# Designing an antibody Fv against an Enterococcus TetR-like protein

The target is a TetR-like C-terminal domain-containing protein from Enterococcus, possibly represented here by a single domain. The site is largely helical and mixes charged, polar and hydrophobic side chains.

Target sequence: MSAYLRRTQHAKEVNFITLMTVYFKLQKEEAESVILLANAGLTETLITTFETVYSHLIEQGYVKLQRKNNKYTSIFMAGAVISVELRWIQSGMKGTPQEMGKILPVLFNFDK

Starting antibody Fv: VH: QVQLQQSGAELVRPGTSVKISCKASGYFFRYHEMGWVKQRPGHGLEWIGDILPRDGDINYNEKFKGKATLTADTSSSTAYMQLSSLTSEDSAVYFCATWFFGKAYWGQGTTLTVSS VL: DIQMTQSSSSFSVSLGDRTTITCKASEDVEDYLAWFQQKPGNAPRLLISGGDVLRTGVPSRFSGSGSGKDYTLSITSLQTEDVATYYCQQTNKVPYTFGGGTKLEIK

A model of the two together, with the target as the first chain:
Amino acid sequence: MSAYLRRTQHAKEVNFITLMTVYFKLQKEEAESVILLANAGLTETLITTFETVYSHLIEQGYVKLQRKNNKYTSIFMAGAVISVELRWIQSGMKGTPQEMGKILPVLFNFDK
Amino acid sequence: QVQLQQSGAELVRPGTSVKISCKASGYFFRYHEMGWVKQRPGHGLEWIGDILPRDGDINYNEKFKGKATLTADTSSSTAYMQLSSLTSEDSAVYFCATWFFGKAYWGQGTTLTVSS
Amino acid sequence: DIQMTQSSSSFSVSLGDRTTITCKASEDVEDYLAWFQQKPGNAPRLLISGGDVLRTGVPSRFSGSGSGKDYTLSITSLQTEDVATYYCQQTNKVPYTFGGGTKLEIK
């Protein structure tokens, strides 16, 4: 895990799959805390935190969108990711963080 | 904003030890390595090592093993470098630096002077 | 350890001219290559990462190129504020070694 975290910081390219892979790796390590927050009725806190971080990453150029961001884009992504994450943790984290990172673009089919 | 604030200049005697601090703010301290760099006058930059605060995992440049000891305190978001058995060769400016997804952020530097 | 060799320890260049600084690695660094600018009394500033990615806020007269073992920093239309020392650093393999530095001066 440590070498993976270091290598992604230095990578030439930061794309959505890589970003989500790192996210799910970290959430696997913090799964107990994540579930504790959800059980305490604080799921909106998880969503809002993700929304804030995701918006910042877009602003800084770490995640590029194909079209202009609107006021609902970040909250849509936050809601979807947190819902998938909670189900994944609750069902025993079947599927690796890498598999989860690759699946998200497919699930969120942005092409019409 | 990412900020790295280092402790102040040190004037110390040979054979002693010193501990330099680097307080981080504006990012997730636990998940990004904190690196340390030495710069002597007339010399370039030398990478000393880094620490990943989440688990204390350390990489040392072999040249600095036994000289430098890296630690991190996640509760205070502060990384430390201890330099031991100081000699005049350890007189330098020392920087902390962190990488954040293709960006590098540096502390302001700490000047260490080892004088008899 | 990966050795990083910069083409020259210093250059004198005229205002408005183009200059290049090269960095050669002893092994393939797989585009894990950064260029830093350092002015006296200051910490280094990141200009280029990944060999060729210009960082936000860095003037477009700076560019990076190269791959594998051979990397180049180019400055077009040199300005007075570009007087500094320039370092390359590889981050492919620990220890994350720096080049020896290249001091850029105005004639």

All structures and binding outcomes here are computed, with no measured affinities behind them. H: and L: mark the binder's heavy and light chains, each numbered sequentially rather than by an antibody scheme; unprefixed residues belong to the target. Each variant is built on and compared with the baseline, the best design so far, and its replacements are dropped unless stated otherwise.

1. H:F100I replaces a ring lying against Y62, and L:Y32P a tyrosine that hydrogen-bonds to R7 and rests on R7, H10 and A11. The pair is predicted to impair binding. No reliable pose emerges, so lost aromatic surface and proline's constraint on the backbone are only plausible causes.

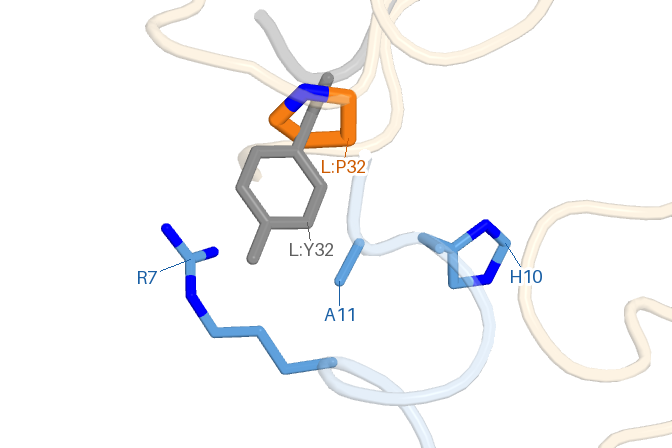
L:Y32P overlaid on the baseline pose near R7, H10 and A11, with the old side chain gray, the new one orange and target residues blue. Here and below, any dashes link polar atoms that lie close in one sampled model; only those that persist from model to model count as bonds in the text.

2. H:K103G removes a lysine hydrogen-bonded to Q60, while L:V53I enlarges a valine touching K12. Predicted binding is essentially unchanged. The isoleucine still meets K12 and the glycine has no steady partner, but L:R55 now bonds to Q60, perhaps compensating for the lysine.

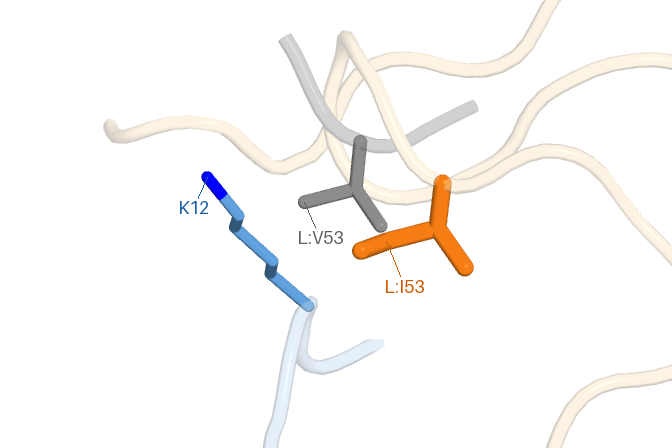
L:V53I beside target K12.

3. H:D55N neutralizes an aspartate that hydrogen-bonds to S2, and H:Y105H changes a residue without steady target contact. By the model, this variant is less likely to bind. Its placement is uncertain; asparagine may accept the serine's hydrogen bond less well, or the histidine may disturb CDR-H3.

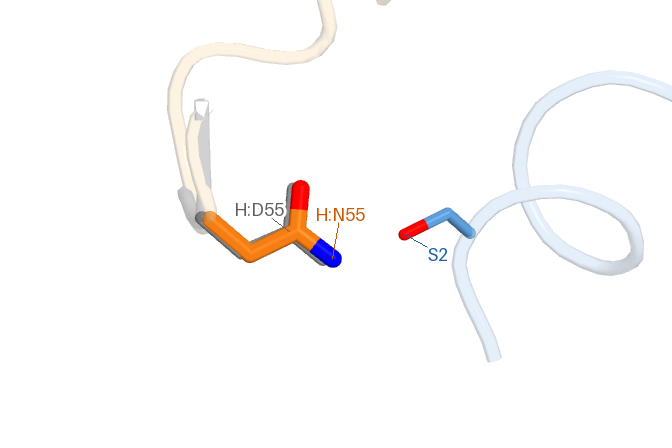
H:D55N overlaid on the baseline pose near S2.

4. H:L52V shortens a leucine resting on S2 and L5, and H:K103A trims the lysine bonded to Q60. The predicted effect is strongly positive, and both replacements enter the baseline. The valine only grazes S2 and R6, and the alanine H56. Elsewhere, H:R54 gains a salt bridge to E30, H:W99 bonds to the Q9 backbone and H:F100 reaches V53. Smaller side chains may let their neighbors settle better, though neither replacement can take sole credit.

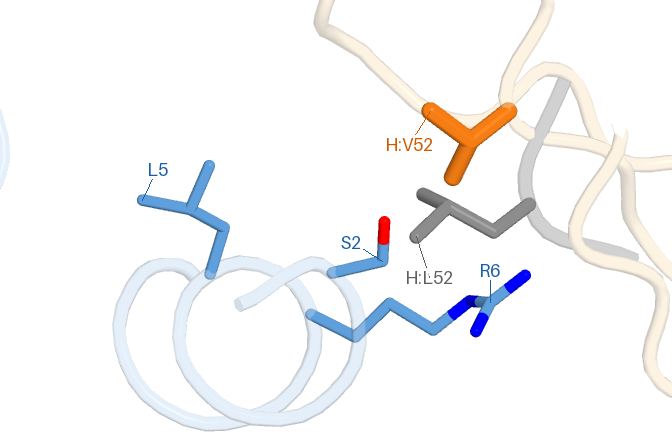
H:L52V with target S2, L5 and R6.

5. H:V52D puts an acid where valine brushes S2 and R6, and L:N92D puts another where asparagine bonds to R7 through both backbone and side chain. Together they are predicted to impair binding severely, leaving no dependable pose. Nearby arginines do not guarantee a salt bridge, and stripping water from poorly paired carboxylates may be costly.

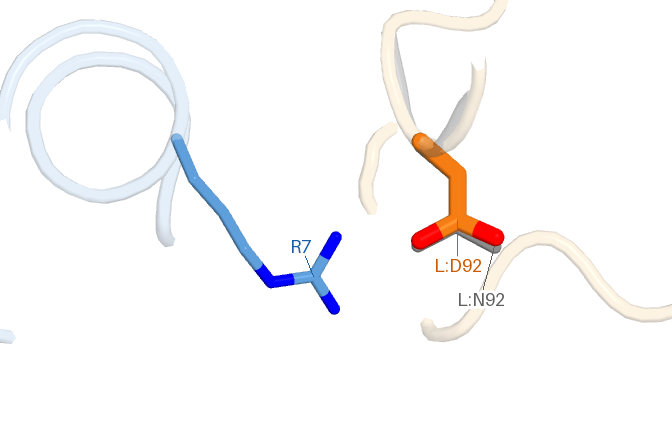
L:N92D overlaid on the baseline pose near R7.

6. H:I58E changes a residue in slight contact with R6. H:F100N replaces a phenylalanine that lies against V53 and H56 and bonds to H56 through its backbone. Binding becomes much less likely, by the model. The pose is unresolved, but a small polar amide probably substitutes poorly for a ring against V53.

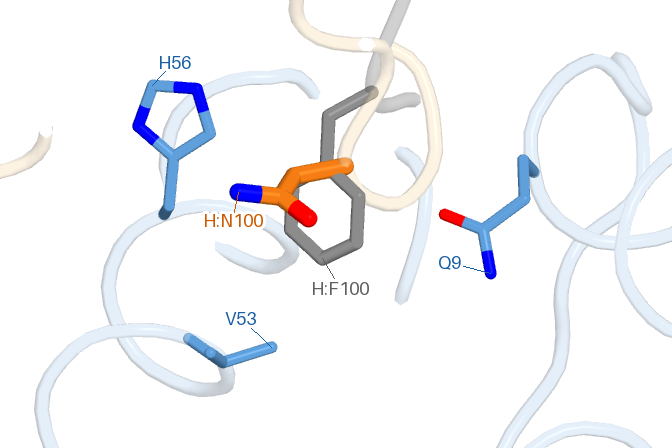
H:F100N with target Q9, V53 and H56.

7. H:Y105H alters a tyrosine now grazing H56, and L:Y32W enlarges the ring resting on R7, H10 and A11. The predicted effect is strongly negative, with no trustworthy pose. Tryptophan may not fit the tyrosine's space, although H:Y105H, shared with variant 3, could also be responsible.

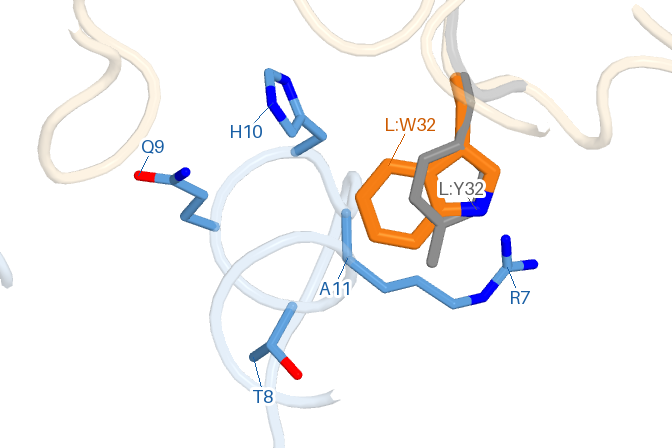
L:Y32W overlaid on the baseline pose beside R7 through A11.

8. H:A103G removes a methyl group from a residue brushing H56, and H:A104Y adds a ring where there is no steady contact. This combination is predicted to impair binding greatly. The glycine skims Q60, the tyrosine finds no target partner, and H:W99 loses its bond to the Q9 backbone. Added flexibility or bulk may shift CDR-H3.

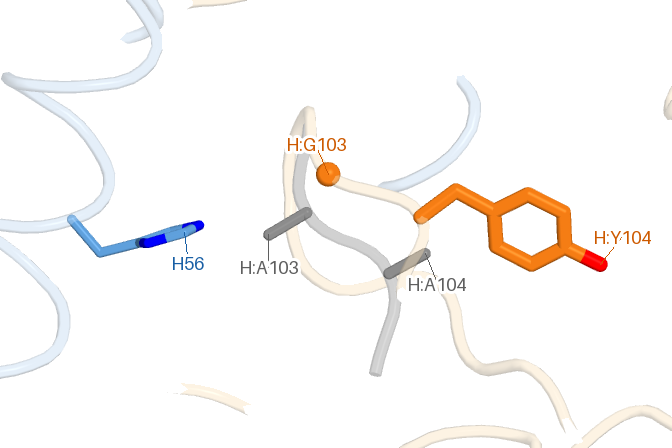
H:A103G and H:A104Y with target H56.

9. H:I58T changes the isoleucine grazing R6, and L:N92R the asparagine bonded to R7. The model makes this variant less likely to bind. Threonine keeps the slight R6 contact, whereas the new arginine makes no steady contact. Losing the R7 bonds is a likely cause, and like charges may keep the two arginines apart.

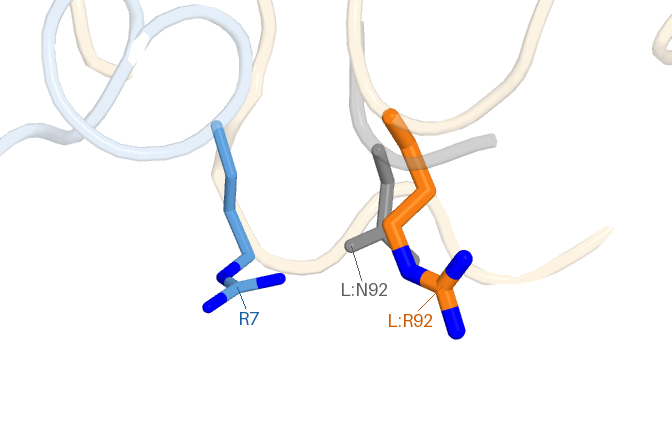
L:N92R beside target R7.

10. H:F101I replaces a ring nestled among T8, Q9, V14, L19, L57 and Y62, while L:T91I replaces a threonine that touches and hydrogen-bonds to H10. A large negative effect is predicted, and no pose is secure. Isoleucine may fill the ring's pocket poorly, and at the light-chain position it offers no hydroxyl for H10.

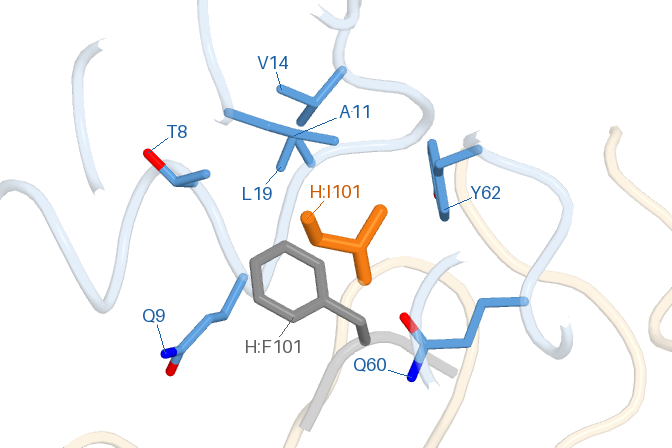
H:F101I with target T8, Q9, A11, V14, L19, Q60 and Y62.

11. H:F100L changes the ring against V53 and H56, and L:R55K an arginine bonded to the backbone and side chain of Q60. The variant is far less likely to bind, by the model. Leucine merely brushes Q9, lysine has no steady contact, and H:W99 loses its hold on Q9. Hydrophobicity and charge are preserved, which suggests that shape or hydrogen-bond geometry matters.

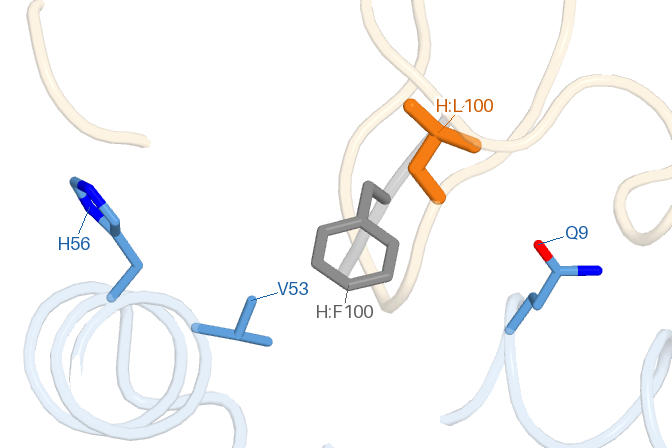
H:F100L with target Q9, V53 and H56.

12. H:H32D replaces a histidine that touches and hydrogen-bonds to Q9, and L:E30K reverses a charge salt-bridged to R7. The pair is predicted to improve binding greatly and joins the baseline. Aspartate keeps the Q9 bond, while H:Y27 gains contact with T52, H:Y31 a hydrogen bond to E30 and H:E33 a salt bridge to R6. The lysine sits near the like-charged R7, which does not explain a gain. The heavy-chain contacts may outweigh that repulsion, but neither replacement is tested alone.

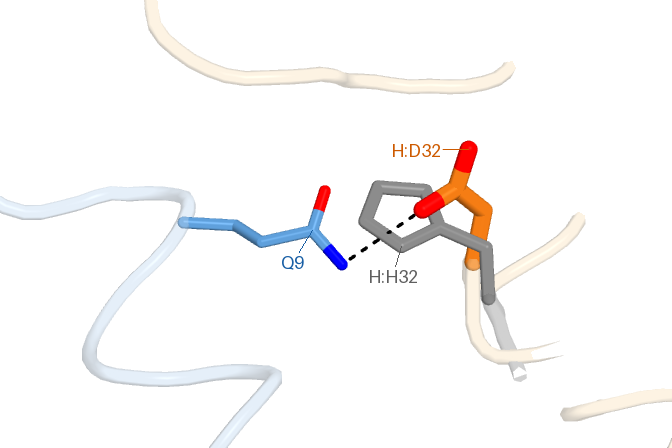
H:H32D beside target Q9.

13. H:D32H restores histidine at the position bonded to Q9, and H:R54Y replaces the arginine salt-bridged to E30. The predicted effect is sharply negative. Histidine still bonds to Q9, and tyrosine meets M1 and L26 and bonds to E29, but H:Y27 leaves T52. The new contacts may not repay the lost salt bridge, or the reversal may undo the earlier gain.

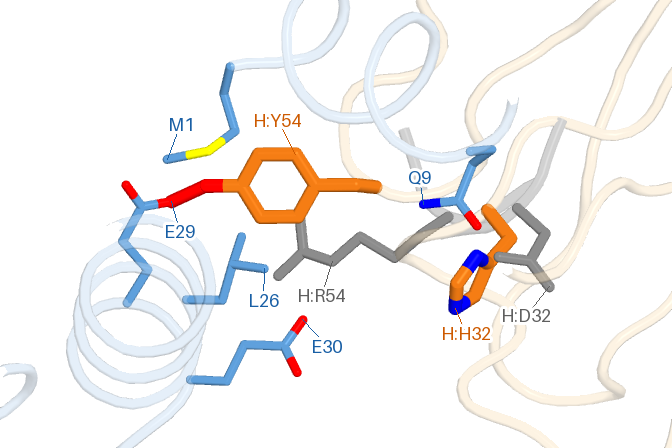
H:R54Y and H:D32H with target M1, Q9, L26, E29 and E30.

14. H:R30W replaces the other arginine paired with E30, and H:E33L a glutamate that salt-bridges to R6 and hydrogen-bonds to H10. These replacements are predicted to impair binding. Tryptophan finds no steady partner, leucine lies against L5, R6 and Q9, and H:Y31 and H:D32 lose their bonds to E30 and Q9. Nonpolar contact seems a poor trade for this polar network.

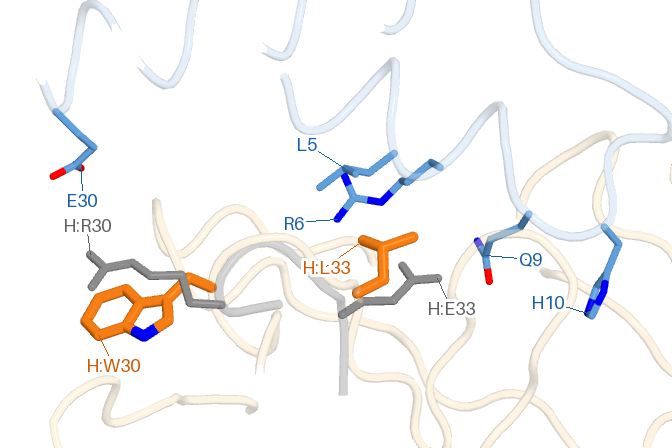
H:E33L and H:R30W with target L5, R6, Q9, H10 and E30.

15. H:N59E adds charge at a position skimming R6. H:W99Y replaces a tryptophan that rests on Q9 and H10 and bonds to the Q9 backbone. By the model, binding is much less likely. Without a reliable pose the cause is unclear, though tyrosine may be unable to reproduce the indole's hydrogen bond and broad surface.

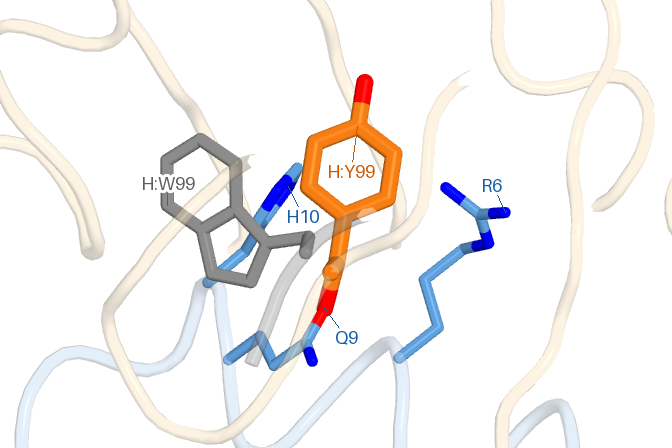
H:W99Y with target R6, Q9 and H10.

16. H:Y27S shrinks a tyrosine that touches T52 and bonds to H56, while H:A103H enlarges the alanine grazing H56. The prediction is strongly negative. Serine has no steady contact, histidine only brushes Q60, and both H:D32 and H:W99 lose their Q9 bonds. Lost reach or added bulk may displace the heavy-chain loops.

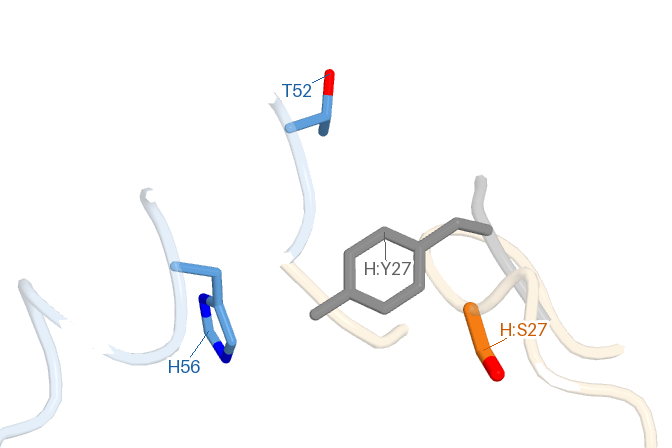
H:Y27S with target T52 and H56.

17. H:Y31L replaces a tyrosine that lies against L26 and E30 and bonds to E30, and H:A103G trims the alanine near H56. The pair is predicted to impair binding severely, with no well-defined pose. Leucine lacks a hydroxyl for E30, a plausible cause. Glycine's share is uncertain, since it accompanies no change in variant 2 and a large loss in variant 8.

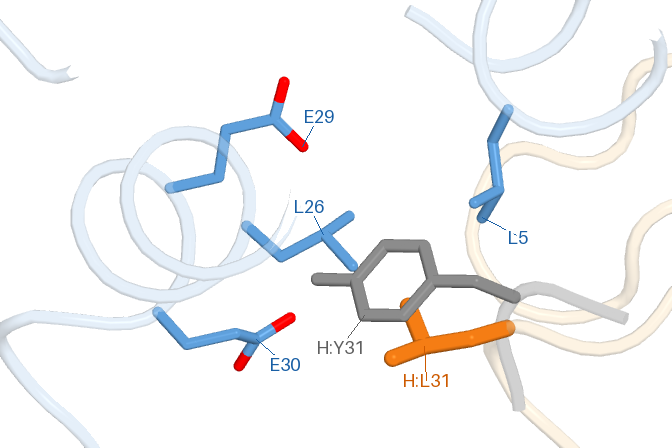
H:Y31L overlaid on the baseline pose near L5, L26, E29 and E30.

The best design overall is variant 12, carrying H:H32D, H:L52V, H:K103A and L:E30K. By the model, it is far more likely to bind than the starting Fv, and its interface is predicted with confidence.

Final design: VH: QVQLQQSGAELVRPGTSVKISCKASGYFFRYDEMGWVKQRPGHGLEWIGDIVPRDGDINYNEKFKGKATLTADTSSSTAYMQLSSLTSEDSAVYFCATWFFGAAYWGQGTTLTVSS VL: DIQMTQSSSSFSVSLGDRTTITCKASEDVKDYLAWFQQKPGNAPRLLISGGDVLRTGVPSRFSGSGSGKDYTLSITSLQTEDVATYYCQQTNKVPYTFGGGTKLEIK

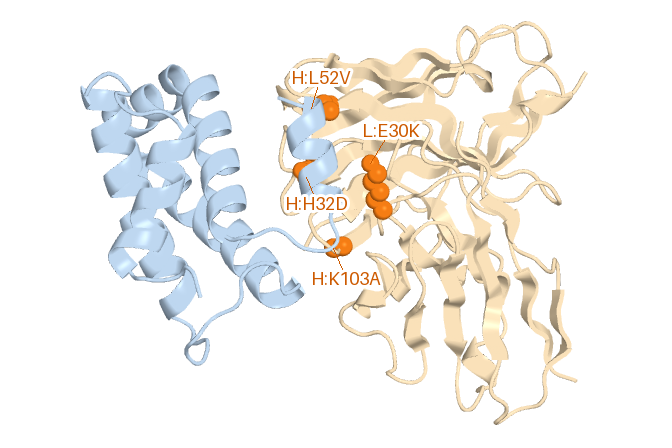
The final complex, with the target pale blue, the binder pale orange and side chains that differ from the start as orange spheres.

For this target, the predictions favor an aromatic center: H:W99 on Q9 and H10, H:F100 against V53 and H56, and H:F101 among L19, L57 and Y62. Tyrosines add both surface and hydrogen bonds, with L:Y32 at R7, H:Y27 at T52 and H56, and H:Y31 at L26 and E30.

Around that center, the modelled interface places acids at H:E33, H:D50 and H:D57 for R6 and at L:D52 for K12, and arginines at H:R30 and H:R54 for E30. Hydrogen bonds join H:D55 to S2, L:N92 to R7, H:D32 to Q9, L:T91 to H10 and L:R55 to Q60. Compact nonpolar residues are favored as a pair at H:V52 and H:A103, as is H:D32 together with L:K30.

Because every variant changes two residues, advice about any single position remains an inference. Taken together, the predictions favor keeping the contacting rings, even over similar side chains, and they disfavor trading the heavy chain's salt bridges for hydrophobic contact, putting charge at L:N92, or adding bulk at H:A103 and H:A104.